User: The target is a dehydratase from Pseudomonadota.

Target sequence: MNEELYEEIQVGFHLPAFQAPPVSRQALAIYCGASGDHNPIHVDIDFAKSAGLDDVIAHGMLVMAYAGRMLTNWMPQSSIKNFDIRFLNMTEIGEKICSNGVVREKFIEANQKFLVVEVLAKGQDGLSKLSGSATLSFP

Starting antibody Fv, with heavy (HC) and light (LC) chains each numbered sequentially: VH: QVKLQQSGAEFVKAGASVKLSCKTSGYTIRKLAMHWVKQSPGQGLEWIGEISSKFDFINYNQKFKGKATLTVDKSSSTAYMHLNSLTSEDSAVYYCTSVKNGKFSWGQGTTVTVSS VL: DIELTQSPLSLPVSLGDQASISCTSSQSVLTVVGYDFLHWYLQKPGQSPKLLIYTGSPDHSGVPDRFSGSGSGTDFTLKISRVEAADLGIYFCSQVFFFDETFGGGTKLEIK

Here is the predicted structure of the unmutated complex.
Amino acid sequence: MNEELYEEIQVGFHLPAFQAPPVSRQALAIYCGASGDHNPIHVDIDFAKSAGLDDVIAHGMLVMAYAGRMLTNWMPQSSIKNFDIRFLNMTEIGEKICSNGVVREKFIEANQKFLVVEVLAKGQDGLSKLSGSATLSFP
Amino acid sequence: QVKLQQSGAEFVKAGASVKLSCKTSGYTIRKLAMHWVKQSPGQGLEWIGEISSKFDFINYNQKFKGKATLTVDKSSSTAYMHLNSLTSEDSAVYYCTSVKNGKFSWGQGTTVTVSS
Amino acid sequence: DIELTQSPLSLPVSLGDQASISCTSSQSVLTVVGYDFLHWYLQKPGQSPKLLIYTGSPDHSGVPDRFSGSGSGTDFTLKISRVEAADLGIYFCSQVFFFDETFGGGTKLEIK
């Protein structure tokens, strides 16, 4: 799929989307342990309320991991040479996050084929959660 | 509950500019994303863009880049949309909208009428 | 760009009728995410649009149970089991999945 696809992929091509399960407290607790991000804003409702929120919020890096899964569902992880994003809005409990990618550039450098993908993750309420770009290599 | 109060109707000449306001209350604008929507005569809706003041993020519909400029004044809790180089095609009702915890708030709309 | 095509443009009904409004996407990628990212709005005369249905979401508080959304592939439907006078107005579908949000052209629900 991947090698013959580079020549067929045009600027404006949409990657297959990835929709994560609804954000759950269990997922945040597991991610807290796995990532080492122990900020109580993600797991302690009393702390989140003292900080002016209605409830805990998801880790920004968890949402980035969802966008990363969209990329790795399409291309091997080793092909990702650069993946830079900005966080745009907080992600609340219960949100379904969908990641999207669009090819913006194709280029060849030192005989290596590359794509640049614009990345966006959105909640079902239409709020953008993160945006950025990823650079992918092709054999 | 987020409440959105928009500025009053604008009657302007072609070529001029207008700045529309959307004042928030009931929650801090510093933690909201604001969206703007245009409703043309004949009732078509178009999304103009999104601004998030917490992360200094603005995303424009490509059609409105160069036409609309979104800003937020955190001290007055007011979002603004500036429309430049007005033509009759800009005559519409403009809404601000926001969502918090799955609850959507819409402003009452600001009518802009552009005369030749 | 994603186009959303609504039909019919106008739907005359009698009170108590069942009504069905269609929204079709020009892009098949919505079939992957389904109706979770497709919303329905009702705009009554002289009012701003009001969110009616989070397609695929549980409960949007205050929406009568006579309204239901469904869809698969590129085709999405809003159904009203028994039309009341308060349901008259213009219905819009909206997708919030892609980079730019888009709206359908609207369907006017009106008395025969």

Advisor: All structures and effects on binding here are computed predictions, not measurements.

User: What does the first trial, LC F99D, do?

Advisor: It ranks far worse than the starting design. In CDR-L3, F99 lies against the target's strand residues N100, V102 and E118 to L120. With aspartate, no reliable pose emerges. A small, charged group probably cannot replace the broad ring, especially beside acidic E118.

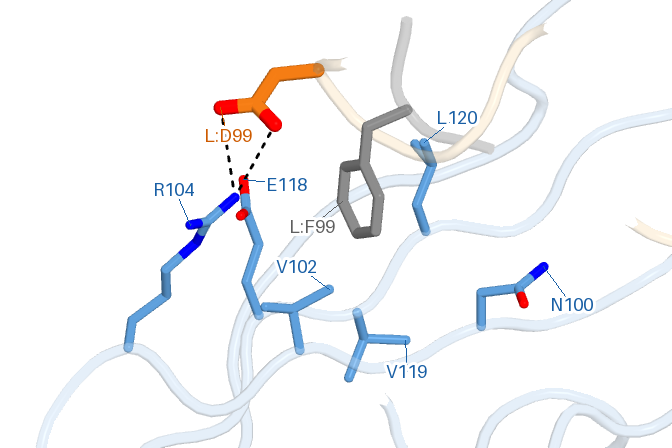
LC F99D near target N100, V102, E118 and L120, with the old side chain gray, the new one orange and target residues blue. Each close-up shows one of several predicted models, with close polar atoms joined by dashes; only those that persist from model to model count as bonds in the text.

User: And LC G56N?

Advisor: This ranks far worse than the incumbent, still the starting design. G56 in CDR-L2 only grazes target K96, and the variant has no dependable placement. The contacts don't explain this, though the loop may need glycine's backbone freedom.

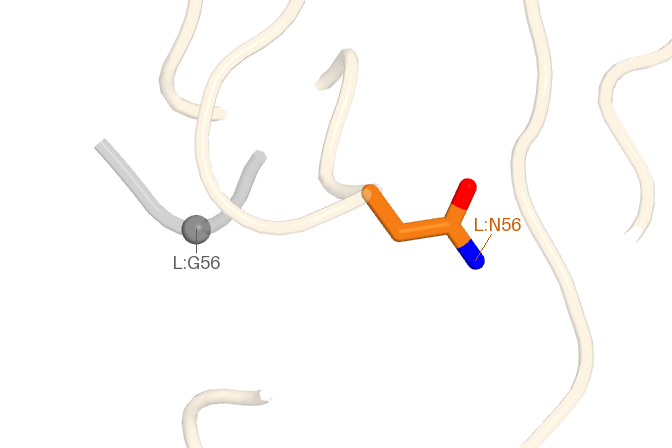
LC G56N laid onto the earlier pose, with no target residue close enough to draw.

User: How about LC F98Q?

Advisor: It is a better predicted binder and becomes the incumbent. This CDR-L3 position gives up packing against target H14 but keeps its backbone hydrogen bond to K122, so the ring seems dispensable. The heavy chain also resettles: N101 bonds to target E92 and G102 to D125, while S52 loses its bond to target L88 and K100 its salt bridge to D54. The gain may come from that rearrangement.

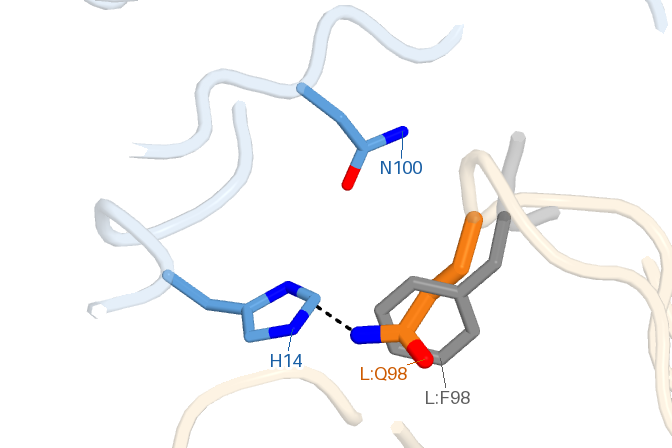
LC F98Q with target H14 and N100.

User: What happens with HC N101R?

Advisor: The design ranks better, and the mutation joins F98Q in the incumbent. In CDR-H3, asparagine's hydrogen bond to target E92 gives way to packing and a salt bridge. A long, positive side chain plausibly suits this acidic loop residue.

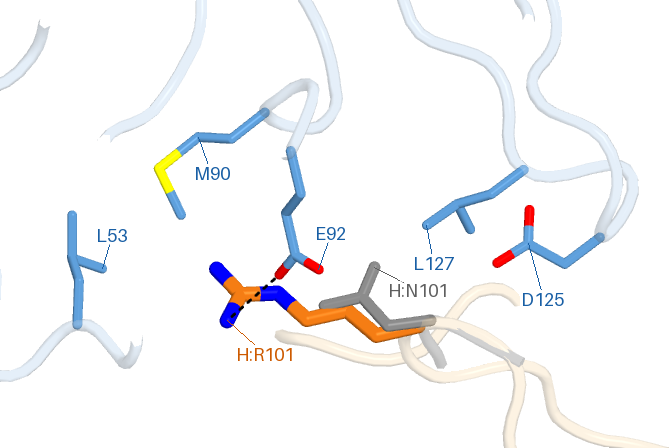
HC N101R with target E92, D125 and L127.

User: And LC F99A?

Advisor: It is a far poorer predicted binder. Alanine merely brushes target L120 and K122, leaving the ring's strand patch uncovered, and CDR-L1 loses contacts with target Q19. Since alanine is uncharged, lost bulk appears sufficient to hurt here.

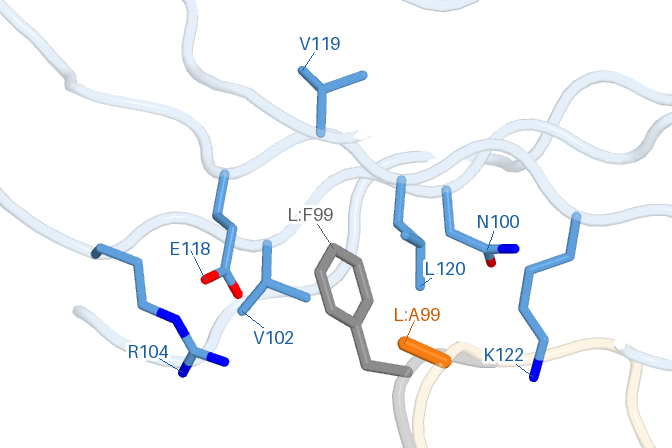
LC F99A with target N100, V102, E118, L120 and K122.

User: What about LC T55R+F99L?

Advisor: The pair ranks far worse. T55 in CDR-L2 skims target Q124, while arginine finds no lasting partner. Leucine retains only L120 from the ring's patch, and the pose moves. This fits a need for an aromatic at LC 99, but the two mutations' effects cannot be separated.

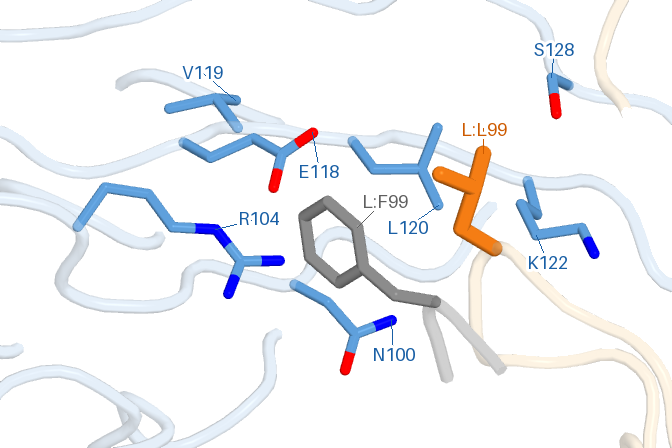
LC F99L with target N100, E118, L120 and K122.

User: What does LC V33D do?

Advisor: The ranking is essentially unchanged, so the incumbent stays. This CDR-L1 position trades packing on target Q19 for a salt bridge with K96. LC T31 now packs against Q19, but LC D36 loses its hydrogen bond there. The gains and losses may cancel.

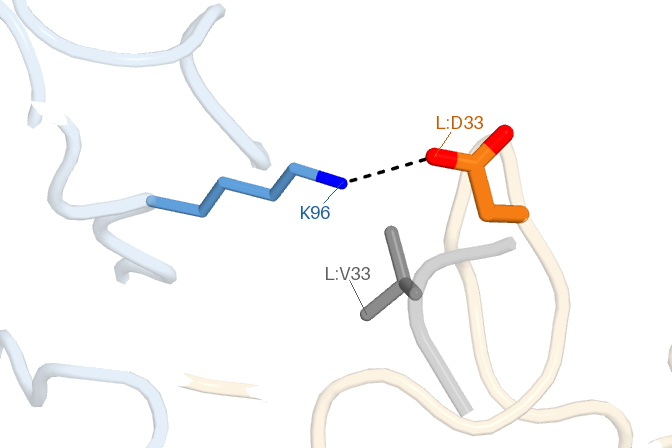
LC V33D with target K96, the old binder laid onto the new pose.

User: And HC E50D?

Advisor: It ranks far worse. E50 in CDR-H2 hydrogen-bonds to target S128, whereas aspartate holds no stable contact, and HC F57 comes off target L120 and S128. The charge is the same, so the shorter reach is the likely problem.

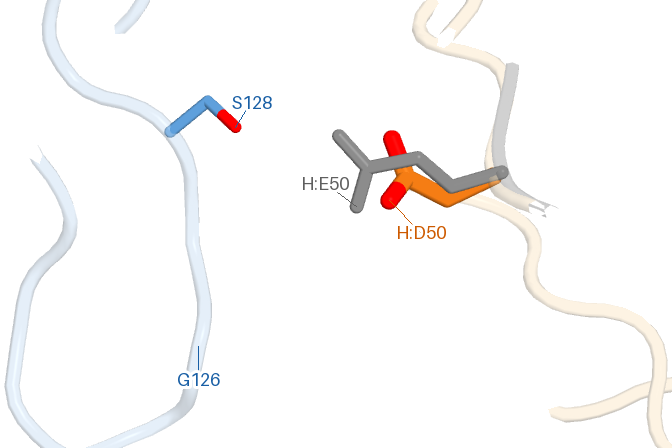
HC E50D with target G126 and S128.

User: How does LC V96Q fare?

Advisor: The result is a far poorer predicted binder. V96 in CDR-L3 packs against target G126 and bonds through its backbone to K122. Glutamine makes only glancing contact, and HC F57 and LC H39 lose packing too. A longer, polar side chain probably fits badly against this loop.

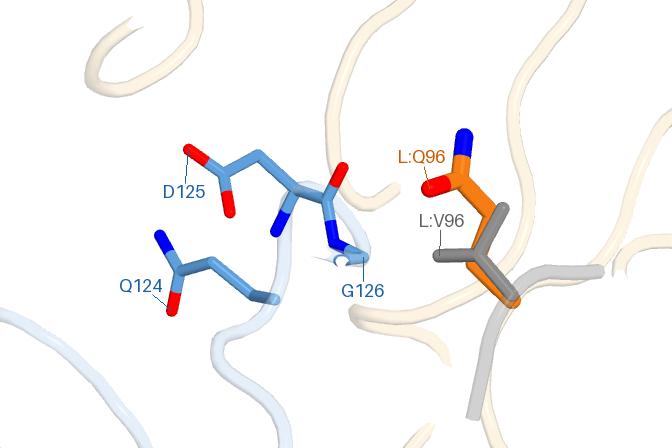
LC V96Q with target Q124, D125 and G126.

User: What about LC D36T?

Advisor: That ranks worse. D36 in CDR-L1 forms a salt bridge with target K96 and hydrogen bonds to Q19 and, through its backbone, Q124. Neutral threonine keeps none of these, suggesting that the carboxylate secures this loop. A new salt bridge from HC R101 to target D54 apparently cannot compensate.

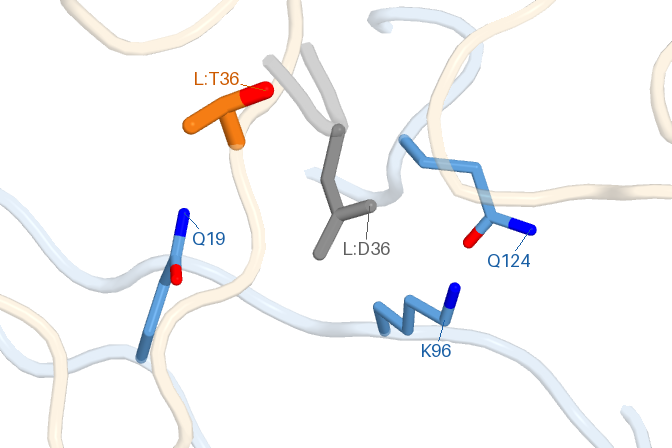
LC D36T with target Q19, K96 and Q124.

User: And LC F37G?

Advisor: It ranks far worse. The CDR-L1 ring packs against target Q19, I97, C98, G123 and Q124, spanning strand and loop residues. Glycine sustains no contact, so it likely leaves a gap and may loosen its own loop.

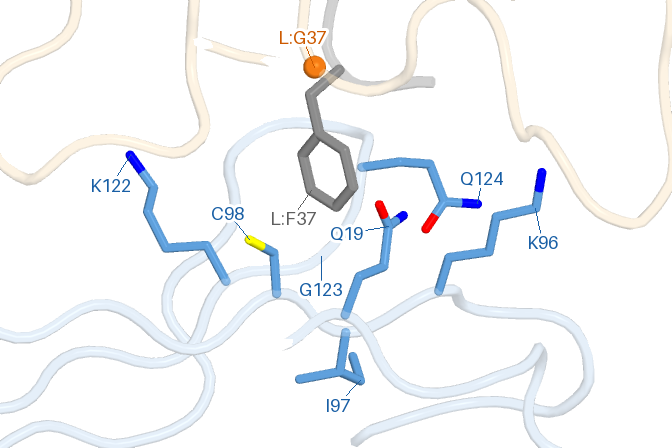
LC F37G with target Q19, I97, C98, G123 and Q124.

User: What does LC F99D do now that F98Q and N101R are present?

Advisor: Again it is a far poorer predicted binder. This time aspartate makes a backbone hydrogen bond to target K122, but the ring's strand packing is gone. New heavy-chain contacts with target L127 do not appear to make up for it.

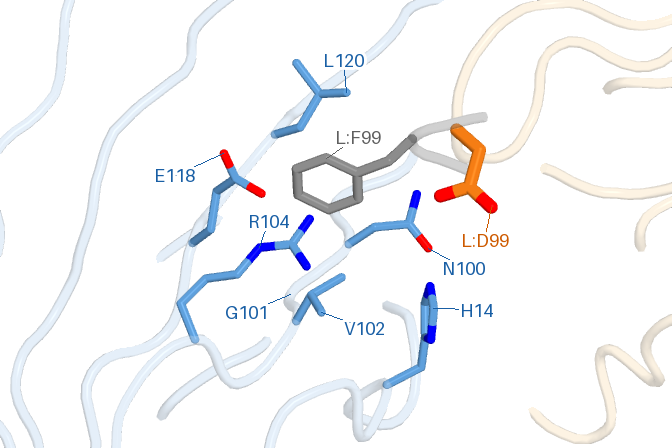
LC F99D with target N100, V102, R104, E118 and L120.

User: How about HC S52E + LC V32D?

Advisor: Together they rank better, and both enter the incumbent. In CDR-H2, S52 has no steady partner in the previous incumbent, while the longer glutamate hydrogen-bonds to target N89. In CDR-L1, valine and aspartate alike only graze target Q19. The new bond is a plausible explanation, but neither mutation is tested alone.

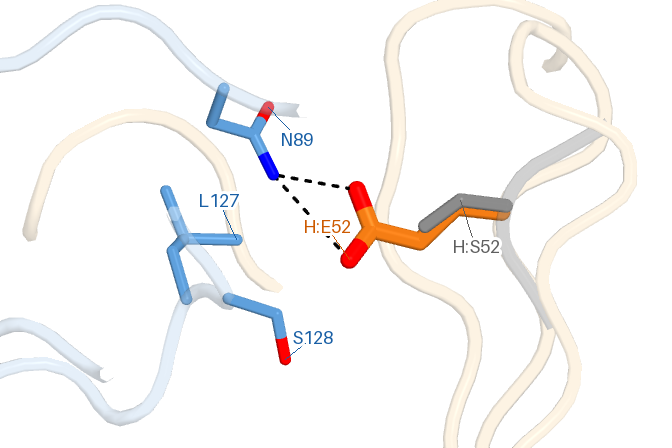
HC S52E with target N89, L127 and S128.

User: And HC F55V?

Advisor: It ranks worse. Valine keeps this CDR-H2 position's backbone bond to target R86 and its packing on L88 and N89. However, the pose shifts, and despite new contacts elsewhere, HC D56 loses its bond to R86 and HC R101 its salt bridge to E92. The larger ring may help hold the orientation.

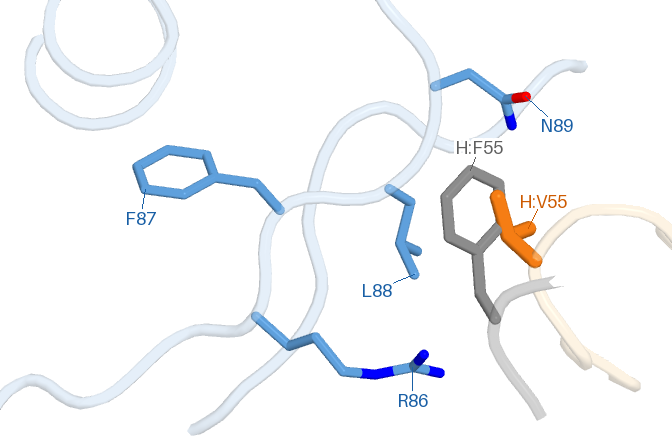
HC F55V with target R86, F87, L88 and N89.

User: Which design is best overall?

Advisor: The one carrying HC S52E+N101R and LC V32D+F98Q. It ranks far better than the start, with a confidently predicted interface.

Its sequence: VH: QVKLQQSGAEFVKAGASVKLSCKTSGYTIRKLAMHWVKQSPGQGLEWIGEIESKFDFINYNQKFKGKATLTVDKSSSTAYMHLNSLTSEDSAVYYCTSVKRGKFSWGQGTTVTVSS VL: DIELTQSPLSLPVSLGDQASISCTSSQSVLTDVGYDFLHWYLQKPGQSPKLLIYTGSPDHSGVPDRFSGSGSGTDFTLKISRVEAADLGIYFCSQVFQFDETFGGGTKLEIK

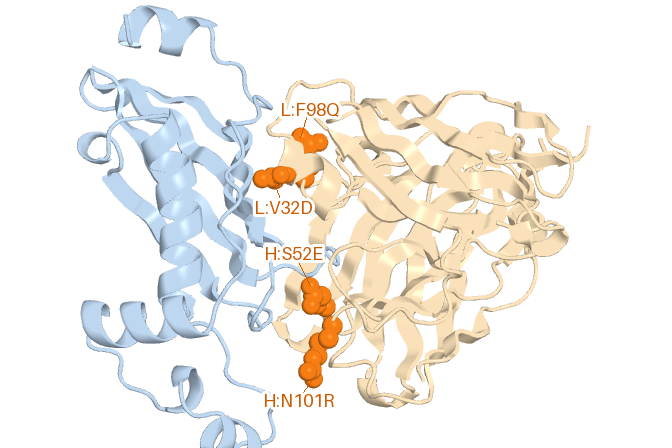
The whole final complex, target pale blue and binder pale orange, with side chains that differ from the start as orange spheres.

User: What does this target want from a binder?

Advisor: The predictions favor aromatic rings at LC 99, over the target's N100 to V102 and E118 to L120 strands, at LC 37, against C98 and Q124, and at HC 55, by L88 and N89. They also favor a compact valine at LC 96 beside target G126, and glutamine over phenylalanine at LC 98, where the backbone makes the bond to K122.

Around that packing, they favor polar groups with suitable charge and reach: aspartate at LC 36 for target K96, arginine at HC 101 for E92, and glutamate at HC 50 near S128. Glutamate at HC 52 for N89 is supported only together with LC V32D.

They weigh against shrinking those three rings, shortening HC E50, neutralizing LC D36, or putting glutamine at LC 96 or asparagine at LC 56. An added salt bridge need not help when another contact is lost in exchange.